Target: RNA-binding protein from Flavobacteriaceae

Target sequence: MPKRHSEHLSLGDALKEFISENKLQKGIDKVDVRTAWTNLMGNGVNNYTTAVDLVNDTLYVSLSSSVLRQELSLGKSKIIAMLNEELGKDLIKKLVLR

Starting binder: SKLEDFYTKDKETRHKIALSWFRELKQKYRAYKKILEESKEVDYEFIGAVEKAIELLDIMEDYLKRVGPDNEEATEHFAEILVQYL

Co-folded model of the target and the binder:
């Protein structure tokens, strides 16, 4: 017997509800931001990056080099723009280098 | 946009595209699962959630295969959902 013509609505609702209730998209966004950082910053910066954490719309990046932290602080707005362009959406509003 | 281009196609092509989007999203979630498994602090509960999402996508894809391209409502509904996460 074929399934009811509206079963696709229940399946679609189940997926959307599961993704929302488990904060799946938020967890994936955190992975995407870490990947975007790795792709854009290059080996020099990535070798000194010890943590990349997206919390709400603020990206926290921990760097083990104070010289690098100072250099990157001069280009925060550019970095935010490049990351959001790579991500294809405006996930990041603020960048905190620590 | 992906969805605008999708609606320019006939029903057989839309069906094929939606099926390919299921495979793409599953591949995307498998890639996330691998990244999460290789992280310094492994979050097994979140990995389990990713695995369950892949399972739901399998069920939806199998449904879409069974109903075929003549069920345009199922094809369109699933495509509209999938683009939110691709």
């Amino acid at each position: 017997m074929p399934k009811r013509h509206s079963e696709h609505l229940s399946l679609g609702d189940a997926l959307k509800e599961f993704i929302s209730e488990n904060k799946l998209q938020k967890g994936i966004d955190k992975v995407d931001v870490r990947t975007a950082w790795t792709n854009l910053m290059g080996n020099g910066v990535n070798n000194y990056t010890t943590a990349v954490d997206l919390v709400n719309d603020t990206l926290y990046v921990s760097l083990s080099s104070s010289v690098l932290r100072q250099e990157l602080s001069l280009g925060k707005s550019k970095i935010i723009a490049m990351l959001n362009e790579e991500l294809g959406k405006d996930l990041i509003k603020k960048l905190v280098l620590r | 946009s992906k969805l605008e281009d999708f609606y320019t196609k006939d029903k057989e092509t839309r069906h094929k595209i939606a099926l390919s989007w299921f495979r793409e999203l599953k591949q995307k979630y498998r890639a996330y699962k691998k990244i999460l498994e290789e992280s310094k602090e492994v979050d097994y509960e979140f990995i389990g959630a990713v695995e369950k999402a892949i399972e739901l996508l399998d069920i939806m894809e199998d449904y879409l295969k069974r109903v075929g391209p003549d069920n345009e409502e199922a094809t369109e509904h699933f495509a509209e959902i999938l683009v939110q996460y691709l």

All structures and changes in binding described here are computed predictions, not measurements.

## Mutant 1

Mutant p.Tyr29Met/p.Ile35Tyr/p.Phe78Asn; predicted target binding is greatly diminished. In the starting binder, Tyr29 lies against target Leu24 and Ile28, Ile35 against target Val31, and Phe78 against target His8 and Leu11. The mutant cannot be placed reliably, so its contacts are unknown and no single substitution takes the blame.

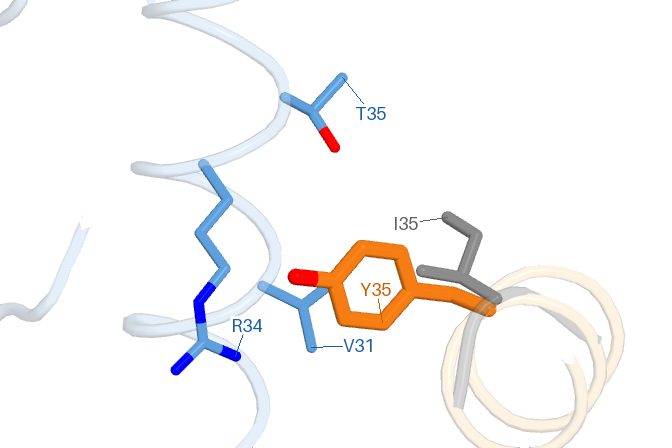
p.Ile35Tyr overlaid on the earlier pose near target Val31, Arg34 and Thr35, with the old side chain gray, the new one orange and target residues blue. These views use one predicted model apiece and draw its polar contacts as dashes; only those that persist from model to model count as bonds in the text.

## Mutant 2

If p.Leu56Met/p.Met60Trp goes ahead, the starting design is expected to remain much the better binder. On its helix 3, Leu56 meets target Leu15 and Phe18, and Met60 meets target Leu11 and Leu15. Tryptophan may be too bulky here, but there is no dependable model of the mutant complex to check.

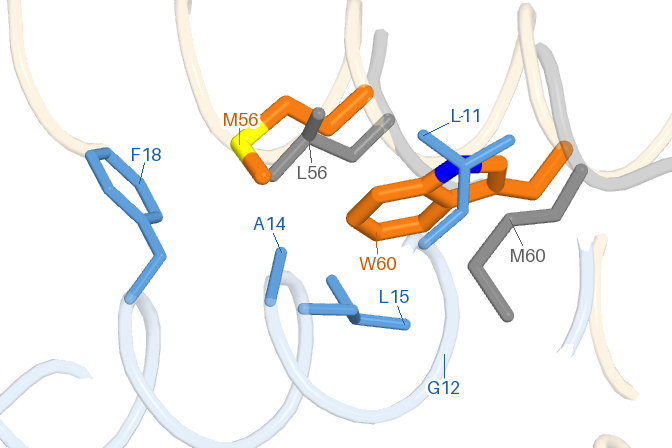
p.Leu56Met/p.Met60Trp beside target Leu11, Leu15 and Phe18.

## Mutant 3

The computed affinity of p.Ile35Gln/p.Leu56Ile comes out far behind that of the starting design. The mutant's placement is uncertain. Glutamine brings polarity to a contact with target Val31, while isoleucine branches closer to the backbone than the leucine facing target Leu15 and Phe18; either could disturb the fit.

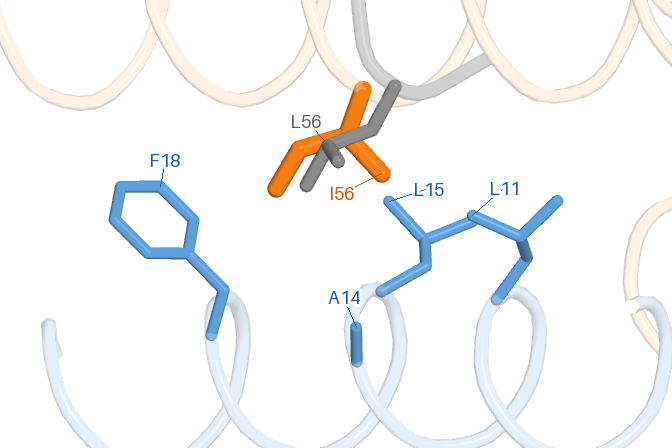
p.Leu56Ile near target Ala14, Leu15 and Phe18.

## Mutant 4

Judged against the starting design, p.Ala49Ile/p.Met60Ala has a firmer predicted hold on the target. Binder Ile49 meets target Phe18 and Asn22 as alanine did, plausibly burying more nonpolar surface. Binder Ala60 loses target Leu15 and only grazes target Leu11.

On binder helix 2, Tyr32 gives up target Ile28, Val31 and a hydrogen bond to target Asp32. Instead, binder Lys28 reaches target Ile28 and forms a salt bridge with target Asp32, while binder Ala31 meets target Val31. Both substitutions carry forward, their separate effects unresolved.

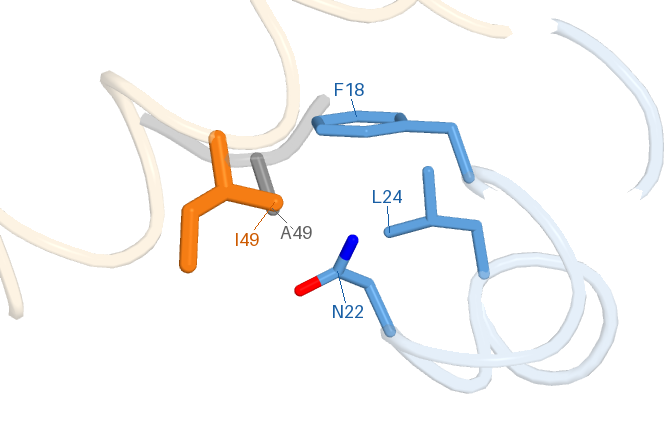
p.Ala49Ile near target Phe18, Asn22 and Leu24, with the old binder overlaid on the new pose.

## Mutant 5

Mutant p.Tyr29Glu/p.Ile59Val/p.Glu73Asp; modelled binding is sharply diminished from the best design so far, now mutant 4. No reliable complex emerges. Binder Ile59 and Glu73 had only marginal contacts, so suspicion falls on placing a charge where binder Tyr29 covered the nonpolar target Leu24 and Ile28.

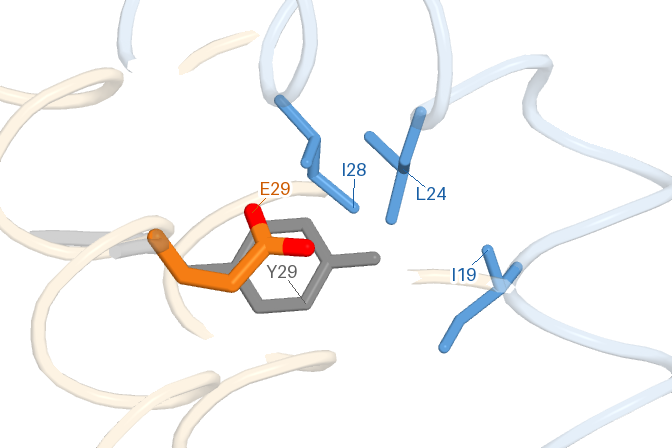
p.Tyr29Glu beside target Ile19, Leu24 and Ile28.

## Mutant 6

If p.Tyr32Val/p.Phe46Ile is made, mutant 4 is predicted to stay far ahead. Binder position 32 shifts from target Gly27 to Ile28 and Val31, and position 46 from target Leu24 to Gly27. Binder Lys28 and Ala31 lose their contacts, including the salt bridge. A new bridge from binder Glu45 to target Lys23 apparently cannot compensate.

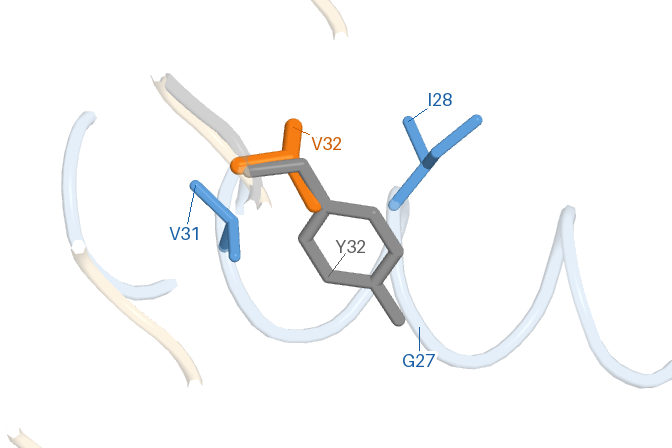
p.Tyr32Val near target Gly27, Ile28 and Val31, with the old binder overlaid on the new pose.

## Mutant 7

The predicted affinity of p.Ile49Met/p.Leu56Val, set against mutant 4, comes out far behind. Binder Met49 leaves target Phe18 and Asn22 and merely brushes target Glu21 and Lys23. Binder Val56 keeps target Phe18 and adds target Ala14 and Leu15. The loss at position 49 may outweigh these gains, or valine may suit the helix poorly.

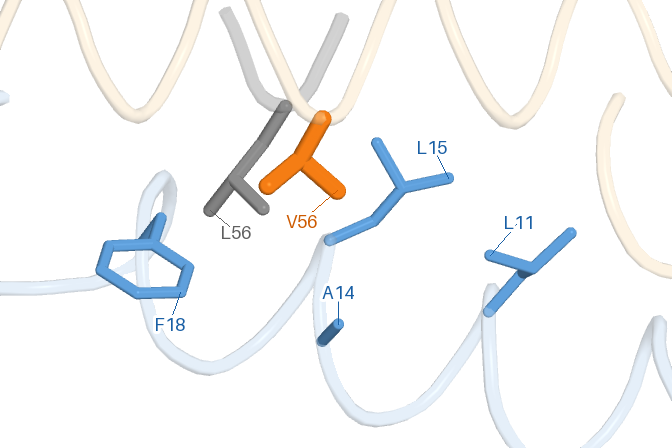
p.Leu56Val beside target Ala14, Leu15 and Phe18.

## Mutant 8

Judged against the best design so far, p.His77Asn/p.Phe78His has a looser modelled hold. Binder His77 rested on target His8 and Leu9 and hydrogen-bonded to the former's backbone; Asn77 makes no lasting contact. Binder His78 only skims target Leu11 and Gly12, where phenylalanine engaged target His8 and Leu11. Binder Tyr63 and Ala74 also release target His8, suggesting that this end of the interface opens.

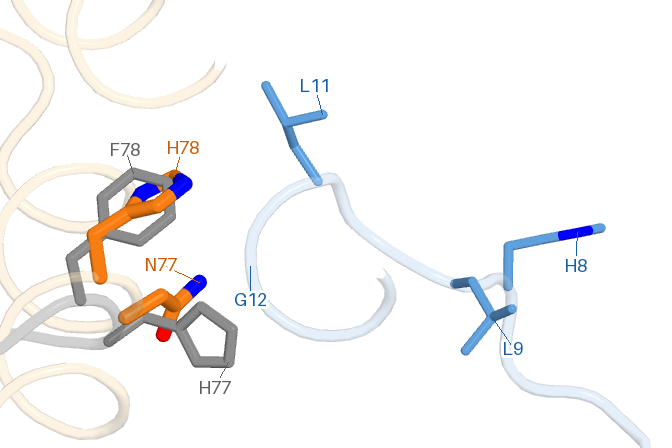
p.His77Asn/p.Phe78His near target His8, Leu9, Leu11 and Gly12.

## Mutant 9

Mutant p.Lys28Met/p.Ala31Val; computed binding is greatly diminished. Methionine cannot keep the salt bridge from binder Lys28 to target Asp32, and valine adds bulk where binder Ala31 touched target Val31. Both explanations are tentative, since the mutant has no trustworthy placement.

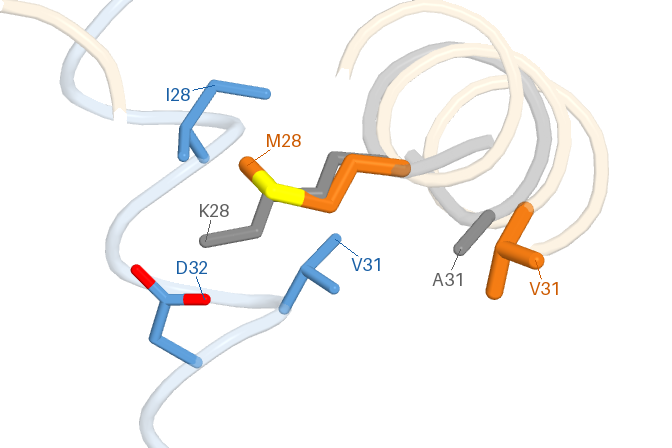
p.Lys28Met/p.Ala31Val overlaid on the earlier pose near target Ile28, Val31 and Asp32.

## Mutant 10

If p.Tyr29Ile/p.Ile81Tyr goes ahead, mutant 4 is expected to remain the better binder. Binder Ile29 loses target Leu24 and Ile28 and scarcely reaches target Ile19. Binder Tyr81 keeps target Lys16 and trades target Gly12 for Leu15, hydrogen-bonding to its backbone. That bond may not repay the nonpolar contact lost at position 29.

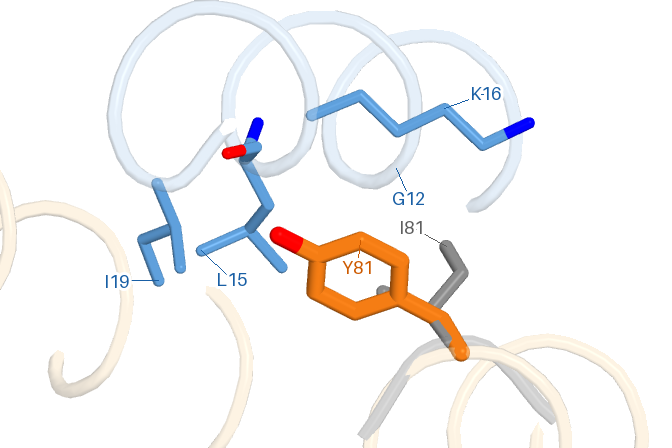
p.Ile81Tyr beside target Gly12, Leu15 and Lys16.

## Mutant 11

The modelled affinity of p.Tyr29Leu/p.Ile49Ala/p.His77Phe falls far behind that of mutant 4. Binder Leu29 keeps only target Ile28, and binder Ala49 only target Phe18. Binder Phe77 covers target His8, Leu9 and Gly12 but lacks histidine's hydrogen bond. Shrinking position 49 is a plausible cost, though it is not tested alone.

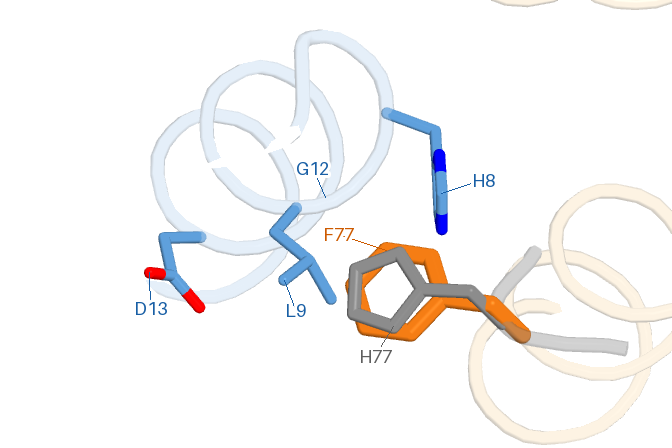
p.His77Phe near target His8, Leu9 and Gly12.

## Mutant 12

Judged against mutant 4, the predicted hold of p.Glu73Arg/p.Tyr85Gln is about as firm. Binder position 73 hardly reaches target His8 with either charge, and binder Gln85 meets target Ile19 as tyrosine did. Both sites appear to tolerate these changes, but neither substitution is kept.

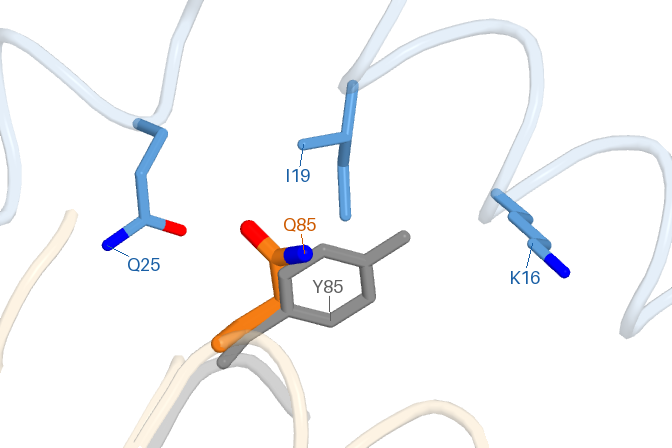
p.Tyr85Gln beside target Lys16, Ile19 and Gln25.

## Mutant 13

Mutant p.Ala31Leu/p.Ile49Leu/p.Glu73Ile; predicted binding is much diminished relative to mutant 4. Despite its size, binder Leu31 loses target Val31, which binder Tyr32 picks up. Binder Leu49 retains target Phe18 but not Asn22, and binder Ile73 stays peripheral. Side-chain shape at positions 31 and 49 may matter more than hydrophobicity alone.

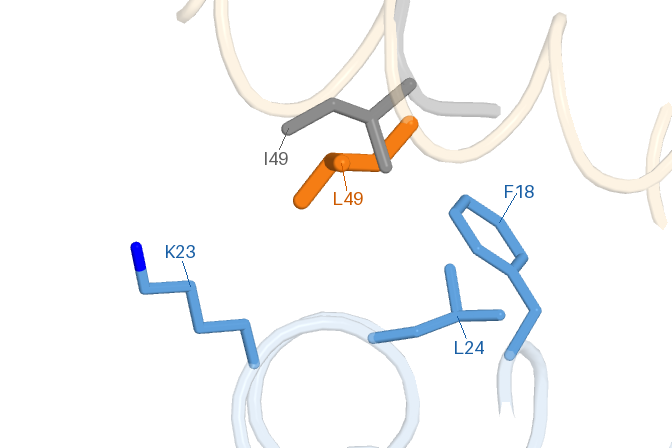
p.Ile49Leu near target Phe18, Lys23 and Leu24, with the old binder overlaid on the new pose.

## Mutant 14

If p.Ala31Glu/p.His77Glu is made, the best design so far is predicted to keep its lead. Binder Glu31 still meets target Val31, and binder Glu77 still meets target His8 and Leu9, though without the hydrogen bond. Both now put charge against nonpolar side chains, and nearby target Asp13 may repel Glu77.

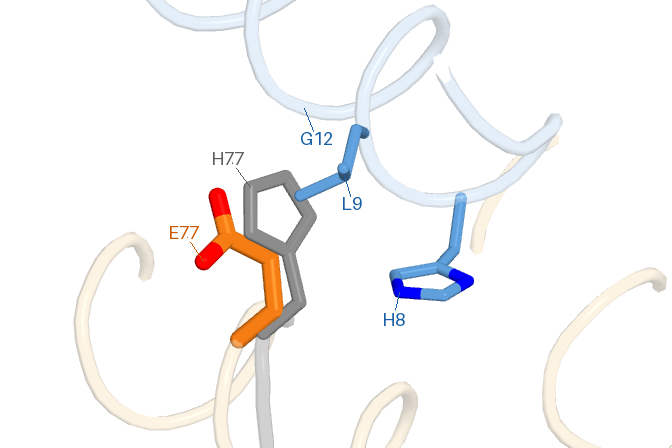
p.His77Glu beside target His8, Leu9 and Gly12.

## Mutant 15

The computed affinity of p.Tyr32Ala/p.Phe78Gln, set against mutant 4, comes out about even. Binder Ala32 leaves target Gly27 and grazes target Ile28 and Val31. Binder Gln78 loses target Leu11 and only brushes target His8, Leu9 and Gly12. Binder Leu36 and Phe46 gain contacts while others lose them, so the contacts do not readily explain the tie. Mutant 4 is retained.

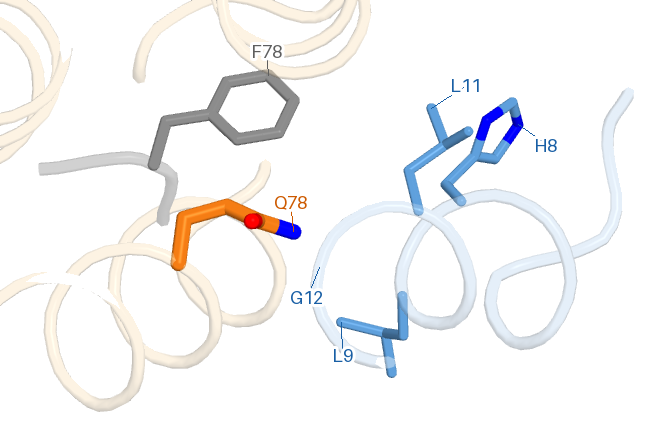
p.Phe78Gln near target His8, Leu9, Leu11 and Gly12.

## Mutant 16

Judged against mutant 4, p.Tyr29Leu/p.Phe46Gln/p.Ala60Met has a firmer predicted hold. Restored binder Met60 lies against target Leu11 and Leu15, a nonpolar pair suited to its flexible chain. Binder Leu29 keeps target Ile28. Both it and binder Gln46 largely give up target Leu24, but binder Tyr32 and Ile49 take over that contact.

Refilling position 60 while keeping Ile49 may explain the gain, although no substitution is isolated. All three carry forward.

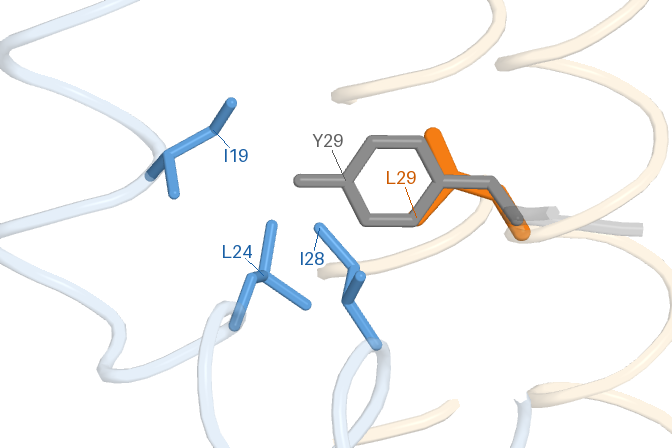
p.Tyr29Leu beside target Ile19, Leu24 and Ile28.

## Mutant 17

Mutant p.Ile35Met/p.Tyr63Ser/p.His77Ile; modelled binding is roughly preserved relative to mutant 16. Binder Met35 keeps target Arg34 and adds target Lys30. Binder Ser63 replaces tyrosine's packing against target Glu7, His8 and Leu11 with a hydrogen bond to that histidine. Binder Ile77 still covers target His8 and Leu9, suggesting that position 77 need not be histidine. None is kept.

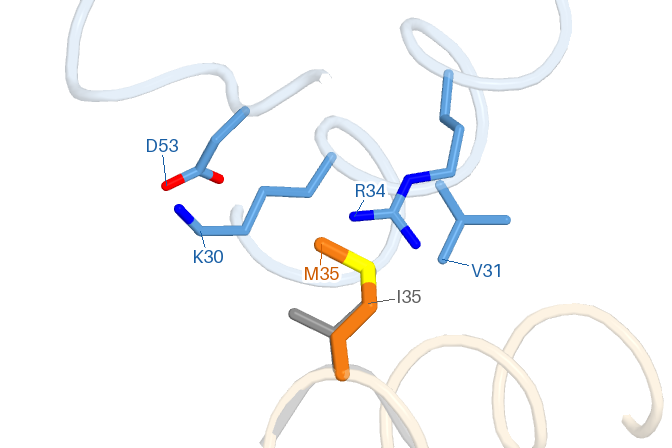
p.Ile35Met near target Lys30, Val31 and Arg34.

## Mutant 18

If p.Leu25Glu/p.Leu29Glu/p.Glu73Asp goes ahead, mutant 16 is expected to be by far the better binder. Its Leu29 rests on target Ile28, with binder Leu25 at the fringe, while binder Glu73 hardly reaches target His8. The variant cannot be positioned with confidence. As in mutant 5, charge facing a nonpolar patch is a likely cause, though both also contain p.Glu73Asp.

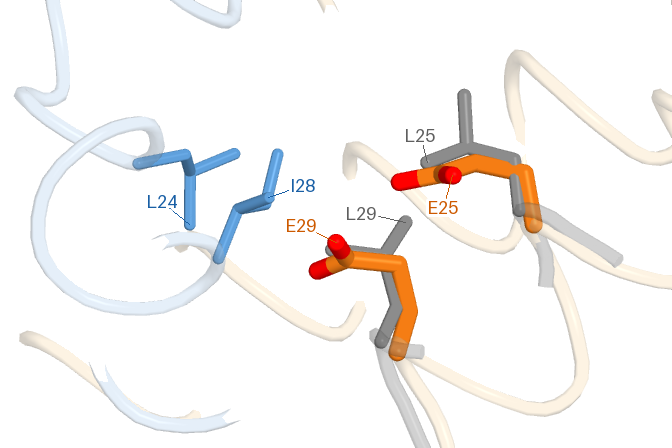
p.Leu25Glu/p.Leu29Glu overlaid on the earlier pose near target Leu24 and Ile28.

## Mutant 19

The predicted affinity of p.Val50Ile/p.Ile59Val/p.Phe78Val, set against mutant 16, comes out behind. Binder position 50 still only skims target Leu24, and binder Val59 settles against target Leu11. Binder Val78 loses target His8 and Leu11, and binder Tyr63 also releases that leucine. These losses may matter, though mutant 15 shows that the ring at position 78 can sometimes be spared.

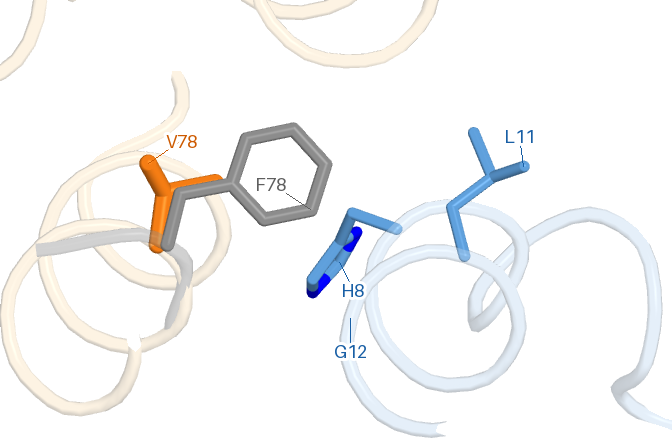
p.Phe78Val beside target His8, Leu11 and Gly12.

## Final design

Mutant 16 is the best overall, with predicted binding far better than the start. Because Met60 is restored, its net change is p.Tyr29Leu/p.Phe46Gln/p.Ala49Ile.

Final binder: SKLEDFYTKDKETRHKIALSWFRELKQKLRAYKKILEESKEVDYEQIGIVEKAIELLDIMEDYLKRVGPDNEEATEHFAEILVQYL

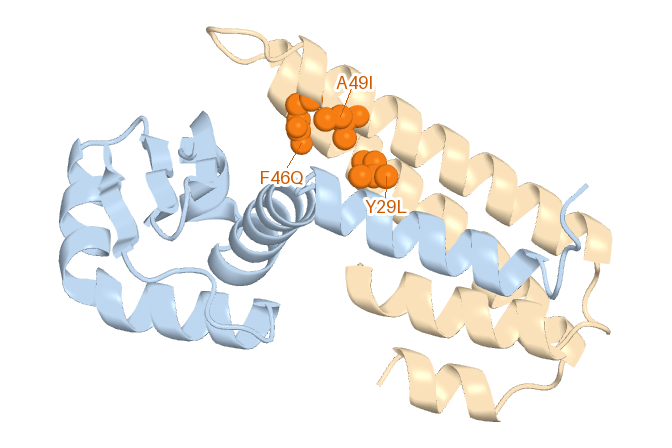
The final complex, with the target pale blue, the binder pale orange and side chains that differ from the start as orange spheres.

The predictions favor a closely fitted nonpolar surface along target Leu11, Leu15, Phe18, Leu24 and Ile28. Binder helix 3 supplies its center: Ile49 against target Phe18, Asn22 and Leu24, Lys52 and Ala53 against target Phe18, and Leu56, Leu57 and Met60 around target Leu15. On binder helix 2, they favor leucine or tyrosine at 29 against target Ile28, a small residue at 31 against target Val31, and lysine at 28 to pair with target Asp32.

On binder helix 4, histidine or isoleucine at 77 suits target His8 and Leu9, supported by binder Phe78 on target His8 and Leu11 and binder Ile81 on target Gly12 and Lys16. The binder's aromatic rings at 32, 46, 63, 78 and 85 each appear replaceable in some combinations.

The predictions disfavor glutamate at binder positions 29, 31 and 77, tryptophan at 60, loss of the Lys28 salt bridge, and even conservative replacements of Ile49 or Leu56. Every mutant combines substitutions, so each of these preferences remains an inference.